# Minibinder mutations against a bacterial ribonuclease P protein

The target is the protein component of bacterial ribonuclease P.

Target sequence: MIEYGFPRARRLHKQHEFQKIYRAGHREASRYLTIYACPAEGRRGKLGIVAGKRLGKAVKRNKIRRALKEIVRLNQHRILEKNDLIIIIKPPALDLPHHELAEQLFQLLRKSGAF

Starting binder sequence: DDESEELKEMIKRLIRQIERAEDDMEDFGSEEIRRILRYIRRILEQILRGDYGVSELKRILKIYDGIFWFLIGLIAEEIDFEFFDDDDDFDEDD

A model of the two together, with the target as the first chain:
């Protein structure tokens, strides 16, 4: 099975999309999360989630990444209607119950004008 | 003179972008790139204190803006970053 061409093309696409949102996006930060929000311009918004290795082992990082993905998915008509979003997870967020994590995200989205 | 001040303002904006990236690198866990960004920021700050002409400032801005965004691109490949950019990523569970 030969897939090396597809994985490289996906990495370059992911790199390009990250740069675009990071460069143009409006940054808001809290103790728990940092977000970058950027207008999507006539298309549905894209979501990026950063769970850095300082958060701990992969199981912990995957758990909180899935939680944030689910929060955004269930609210995508409001969150991603017109904006691309990058969420950067900080260590204190690991201790938040699900609905408090959602509230912290919504607070930042309201500050950025994306919500 | 006006052009020189405009270029200096563009360099100041680049410095602010680098400062934000330095803060984010802590959360990404990329201390190596953070140190490089700090070094670049300090160089740009020294350049603002100097007596550089328009031609020099244009070259400086082009070089360091290019290096900065190149480093940001490398971060996307080296950090634990997951990107969901279409209906396949959100609606694809079957």
């Amino acid at each position: 099975m030969i897939e090396y061409g597809f994985p490289r093309a996906r990495r370059l696409h992911k790199q390009h999309e990250f740069q675009k949102i990071y460069r143009a996006g409006h940054r808001e930060a809290s103790r728990y999360l940092t977000i970058y929000a950027c207008p999507a311009e006539g298309r549905r918004g894209k979501l990026g989630i950063v769970a850095g290795k300082r958060l701990g082992k992969a199981v912990k990082r995957n758990k909180i990444r899935r939680a944030l993905k689910e929060i955004v998915r269930l609210n995508q008509h409001r969150i991603l209607e017109k904006n691309d979003l990058i969420i950067i997870i900080k260590p204190p967020a690991l201790d938040l119950p699900h609905h408090e994590l959602a509230e912290q995200l919504f607070q930042l989205l309201r500050k950025s004008g994306a919500f | 003179d006006d052009e020189s001040e405009e270029l200096k303002e563009m360099i100041k904006r680049l410095i602010r972008q680098i400062e934000r990236a330095e803060d984010d690198m802590e959360d990404f866990g990329s201390e190596e790139i953070r140190r490089i960004l700090r070094y670049i920021r300090r160089i740009l700050e020294q350049i603002l204190r100097g007596d550089y002409g328009v031609s020099e400032l244009k070259r400086i801005l082009k070089i360091y803006d290019g290096i900065f965004w190149f480093l940001i691109g490398l971060i996307a490949e080296e950090i634990d970053f997951e990107f969901f950019d279409d209906d396949d990523d959100f609606d694809e569970d079957d």

All structures and binding effects described here are computed predictions, and nothing has been measured.

## The binder's helices and the target's F18 and Y22

The first variant changes F to W at position 70, in the binder's helix 3. The calculation rates it level with the starting design, which remains the incumbent. Both rings only graze the target's Q19, so the larger one appears to find nothing extra to grip.

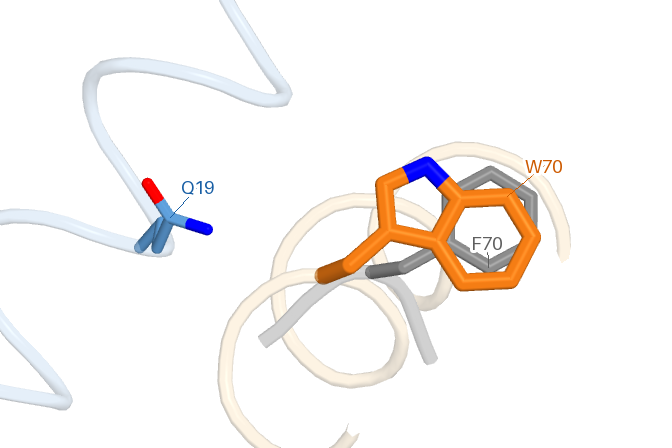
F to W at position 70 beside target Q19, with the old side chain in gray, the new one in orange and target residues in blue. These views use one predicted model apiece and draw its polar contacts as dashes; the discussion ignores those that don't recur across predictions.

The next variant combines D to F at position 24, G to T at 73, D to E at 80 and F to Y at 84. It comes out far behind in the prediction. In helix 1, D24 hydrogen-bonds to the target's Y22 and Y36 and forms a salt bridge with its R27. F24 gives up these bonds and lies against target F18, Y36, I86 and I88 as the binder shifts. T73 makes little contact, while E80 and Y84, in the binder's C-terminal tail, lose or change their backbone partners. The missing polar network is a plausible cost, but no mutation is isolated.

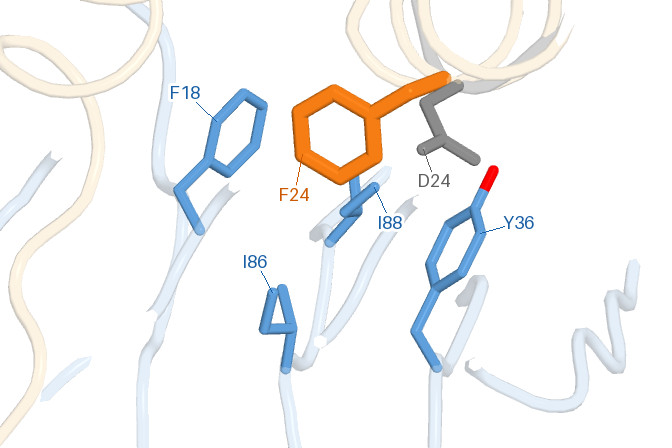
D to F at position 24 with target F18, Y36, I86 and I88, the old binder overlaid on the new pose.

Changing I to K at position 72, in helix 3, is predicted to impair binding. The isoleucine rests on the target's F18 and Y22. Lysine keeps Y22 and reaches the backbone of target R23, but leaves F18, and the shifted binder loses the salt bridge from its D65 to R23. A branched hydrocarbon probably suits these rings better than a flexible, charged chain.

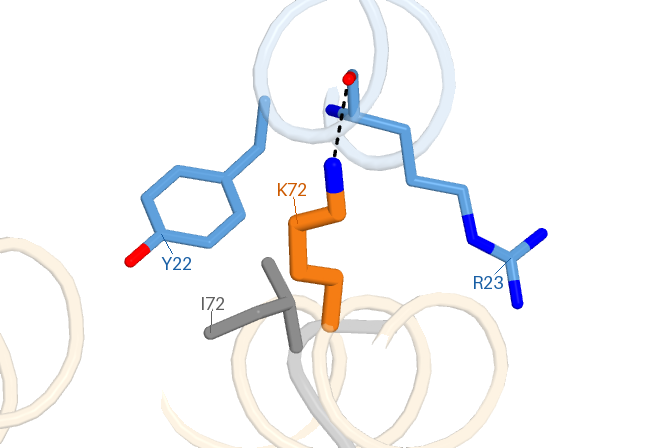
I to K at position 72 with target Y22 and R23, the old binder overlaid on the new pose.

The calculation disfavors F to R at position 28, in the loop after helix 1. Phenylalanine sits among the target's F18, V50 and I88. Of these, arginine retains only V50, though its backbone bonds to that of target R54. The likely penalty is trading nonpolar packing for a positive charge on an already basic protein.

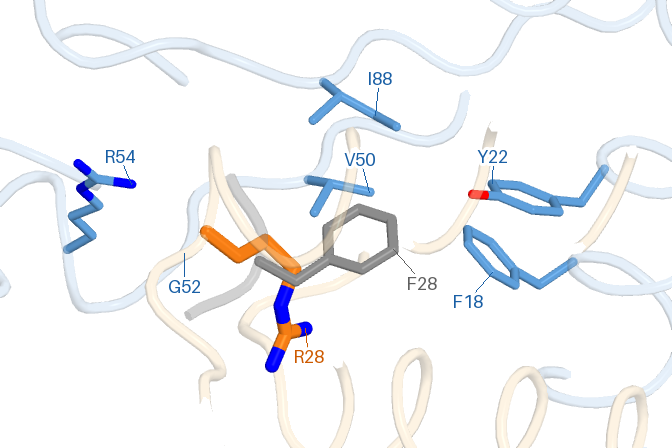
F to R at position 28 with target F18, Y22, V50, G52, R54 and I88.

## The binder's tail and helix 1

With D to S at position 80, predicted binding is essentially unchanged, and the incumbent stays. The aspartate forms salt bridges with the target's R61 and R65 and pairs with the backbone of its A51. Serine leans on R65 and pairs with target I49 instead, while the binder's E82 picks up target K69. The tail seems able to find substitute partners.

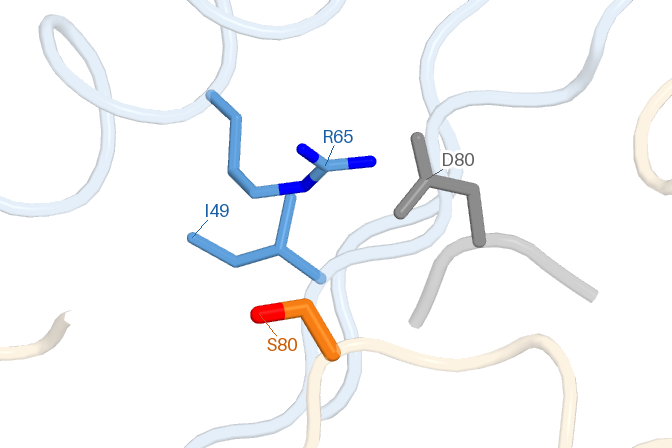
D to S at position 80 with target I49 and R65, the old binder overlaid on the new pose.

A to L at position 21, in helix 1, comes out behind in the prediction. Alanine only brushes the target's Y22, whereas leucine packs against it. Elsewhere, binder E26 loses its salt bridge to target R54, and binder F84 leaves target I49. The contacts give no clear explanation, since both losses also occur in neutral variants.

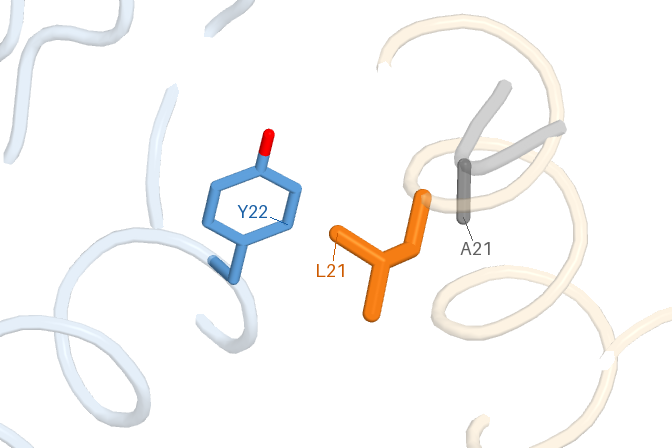
A to L at position 21 beside target Y22.

For E to S at position 82, the calculation finds no real difference. The glutamate's salt bridge to target R65 disappears, while the backbone hydrogen bond to target I49 survives. That charge pair appears dispensable.

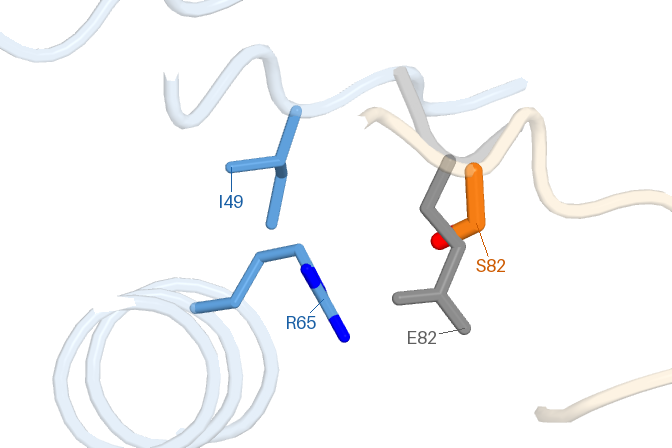
E to S at position 82 with target I49 and R65.

E to L at position 82 also ties with the incumbent in the prediction. Leucine has neither the salt bridge nor the backbone bond, and merely skims the target's L47, G48, I49 and R65. Even the backbone pairing therefore seems optional here.

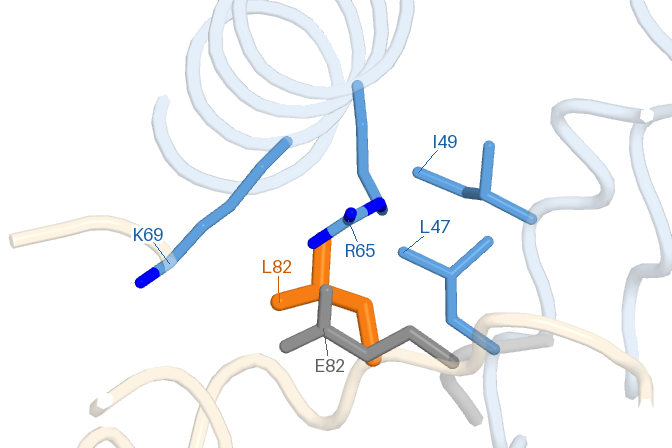
E to L at position 82 with target L47, I49, R65 and K69, the old binder overlaid on the new pose.

Replacing D with Q at position 80 leaves predicted binding about where it was. Like serine, glutamine gives up the salt bridges, rests on target R65 and pairs with the backbone of target I49. The pose shifts, and binder E82 moves its backbone bond from target I49 to L47. The tail apparently slides along this strand at little cost.

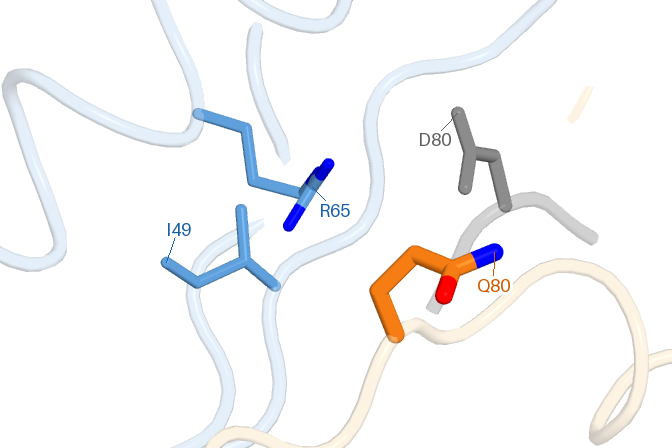
D to Q at position 80 with target I49 and R65, the old binder overlaid on the new pose.

## Side chains facing the target's rings and strands

One variant joins A to F at position 21, G to K at 73, F to A at 81 and F to E at 84. It is disfavored by the calculation. F21 gains packing on the target's Y22, and K73 on its Q15. In the shifted pose, however, A81 loses the old ring's hold on target F18, G48 and V50, and E84 lets go of target L47, I49 and K69. Losing the ring at 81 may matter, though added bulk at 21 is also suspect, given the leucine result.

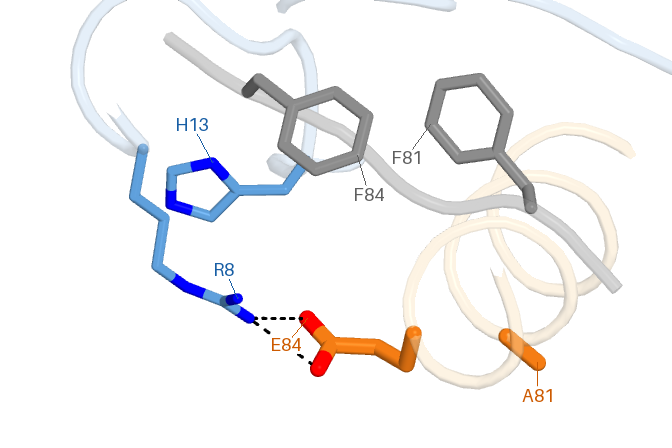
F to A at position 81 and F to E at 84 with target R8 and H13, the old binder overlaid on the new pose.

Q to S at position 17, in helix 1, is predicted to be neutral. Glutamine has only a glancing contact with the target's R23 and serine has no stable one, so there is probably little to lose.

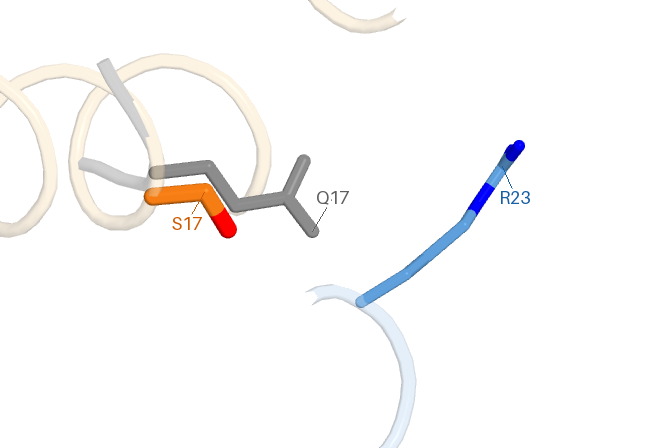
Q to S at position 17 near target R23.

Together, D to E at position 65, F to K at 81, E to F at 82 and F to V at 90 are predicted to impair binding. The pose moves, and E65 does not keep the aspartate's salt bridge to target R23. K81 disengages, and V90 gives up the old ring's packing on target L47, R73 and L80. F82 finds target K53 and R65, apparently without making up the difference. Position 81 again loses its ring in a disfavored variant, but the blame cannot be separated.

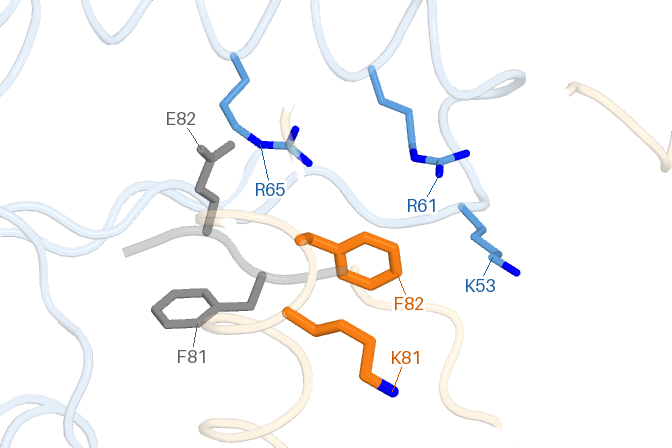
E to F at position 82 and F to K at 81 with target K53, R61 and R65, the old binder overlaid on the new pose.

M to F at position 25, in helix 1, is predicted to improve binding, and this variant becomes the incumbent. Methionine scarcely reaches the target's Y22, while phenylalanine packs against both F18 and Y22. A broad, rigid ring plausibly fills out this aromatic surface better. Nearby, binder D23 gains salt bridges to target R27 and K90, although binder E26 loses its bridge to target R54.

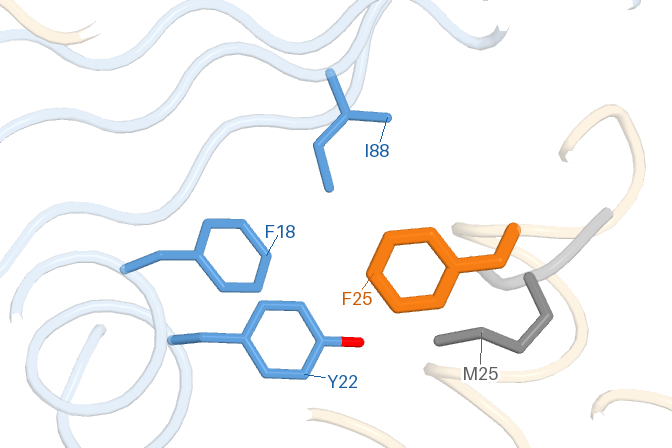
M to F at position 25 with target F18, Y22 and I88.

On this incumbent, a variant makes D to I at position 24, F to Y at 28, D to Q at 65 and F to K at 84. It falls far behind in the prediction. No reliable bound arrangement emerges, so the new contacts are unknown. The mutations remove the carboxylates that meet target R27 and R23, add a hydroxyl to the ring beside target V50 and I88, and put a positive charge where F84 touches target K69. Any of these could contribute.

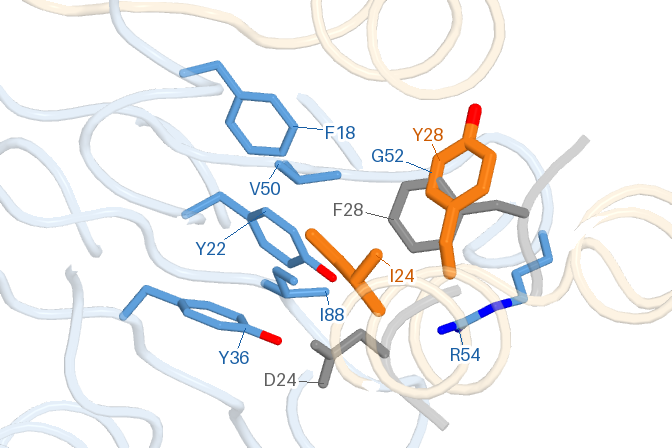
F to Y at position 28 and D to I at 24 with target F18, Y22, Y36, V50, G52, R54 and I88.

## Around the target's R27 and R65

The calculation favors the combination of R to N at position 20, D to P at 80, F to E at 84 and E to F at 92. All four are carried forward with F25 in the new incumbent. In helix 1, R20 holds its positive charge close to the target's R27, whereas N20 hydrogen-bonds to that residue. The tail loosens: P80 only grazes target R65, E84 has no lasting contact, and the previously free position 92 just brushes target R73. As the pose shifts, binder D27 gains a backbone bond to target R54 and packs against L55. Relief of charge repulsion is a plausible reason for the gain, but no variant tests N20 alone.

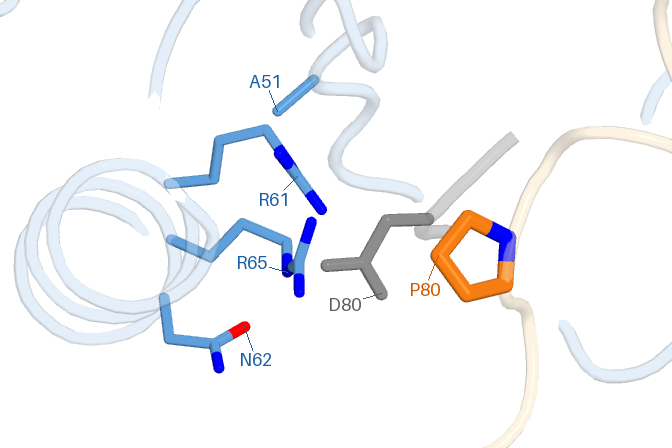
D to P at position 80 with target A51, R61, N62 and R65.

The set of D to E at position 24, F to M at 28, W to F at 69 and D to N at 91 comes out behind in the prediction. E24 keeps the aspartate's polar bonds, and M28 keeps the ring's contacts with target V50 and G52. F69 trades packing on target Y22 for Q19, and position 91 stays unengaged. The binder shifts, its N20 loses target R27, and its D23 loses target R27 and K90. Conservative mutations may thus disturb neighboring bonds, though the culprit is unclear.

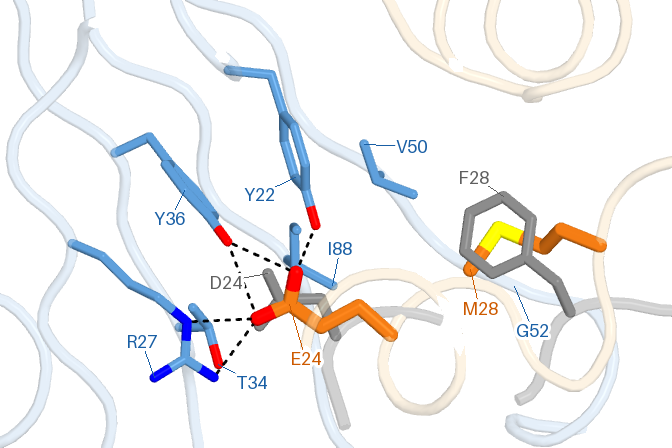
D to E at position 24 and F to M at 28 with target Y22, R27, T34, Y36, V50, G52 and I88.

E to T at position 82 makes no appreciable difference to predicted binding. In this incumbent the glutamate already lacks a stable target partner, and threonine finds none despite a shift in pose.

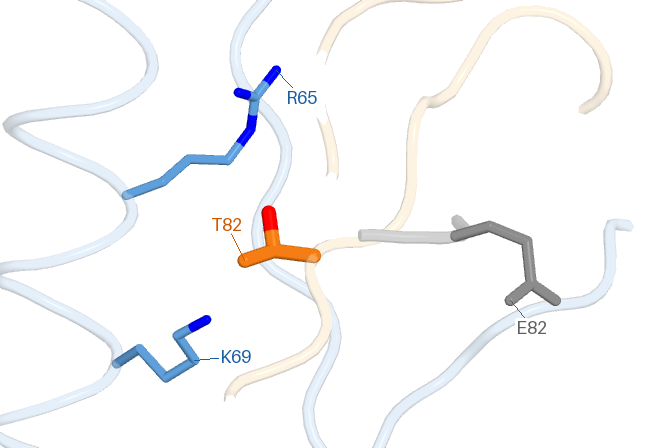
E to T at position 82 with target R65 and K69, the old binder overlaid on the new pose.

The prediction is indifferent to R to S at position 13, in helix 1. Neither residue engages the target, although the pose shifts and the backbone of binder W69 bonds to target Q19. Removing a positive charge away from the interface seems to offer little.

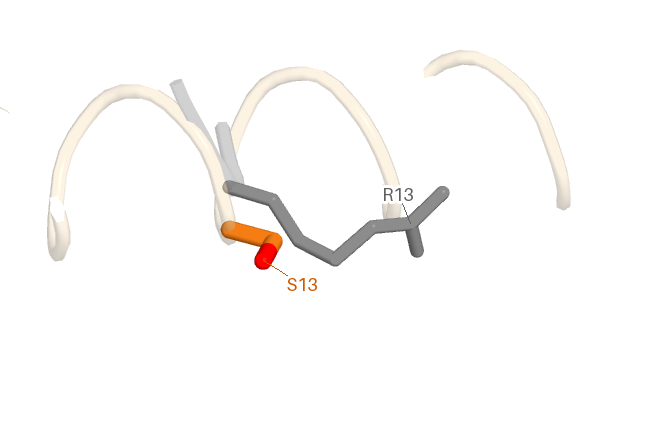
R to S at position 13, with no target residue close enough to draw.

E to A at position 82 comes out even with the incumbent in the calculation. The pose moves, but neither side chain holds the target, consistent with this position's tolerance of serine, leucine and threonine.

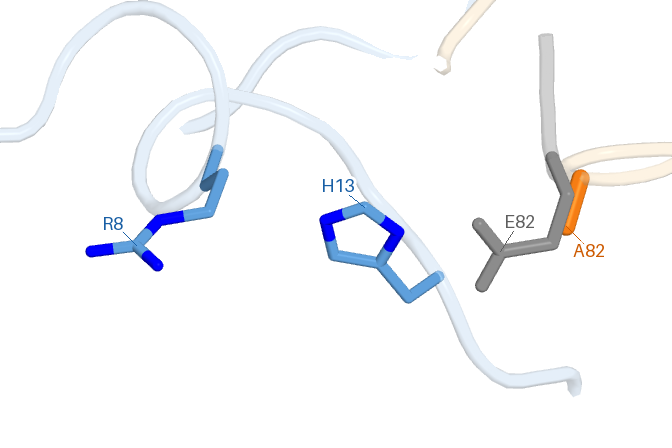
E to A at position 82 with target R8 and H13.

## What this target wants from a binder

The best design overall carries N20, F25, P80, E84 and F92. It is predicted to bind better than the starting design, with a confidently modelled interface.

Final binder sequence: DDESEELKEMIKRLIRQIENAEDDFEDFGSEEIRRILRYIRRILEQILRGDYGVSELKRILKIYDGIFWFLIGLIAEEIPFEFEDDDDDFDFDD

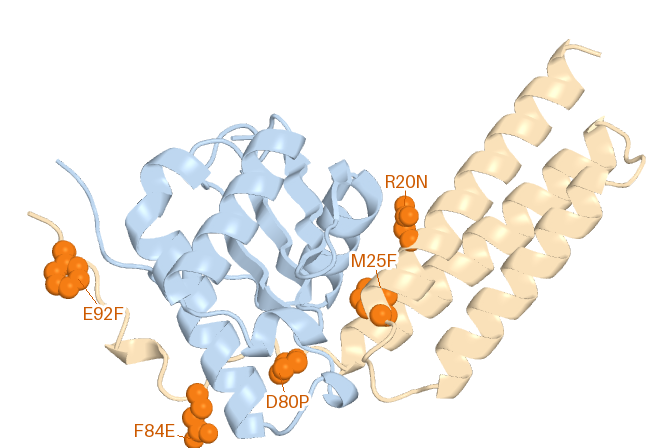
The whole final complex, with the target in pale blue, the binder in pale orange and side chains that differ from the start as orange spheres.

The predictions favor nonpolar packing on the target's F18, Y22 and V50. Single mutations support an aromatic ring at binder position 25 and hydrophobic side chains at 28 and 72, where positive charges are disfavored. Binder W69, A76, I79 and F81 extend this surface, though their individual worth is untested. Position 21 appears best kept small.

Around that core, the calculation favors designs that meet the target's basic residues with acidic or neutral polar groups. Binder D24 bonds to target Y22, Y36 and R27, and every variant replacing it falls behind, always alongside other mutations. Binder N20 and D23 also engage target R27, binder D65 pairs with target R23, and the backbone of binder D27 holds target R54.

The predictions ask much less of the tail's salt bridges at 80 and 82, the ring at 84, or peripheral positions 13, 17 and 70. They argue against putting positive charge into the nonpolar core, and suggest caution in disturbing the network around D24 or removing the ring at 81.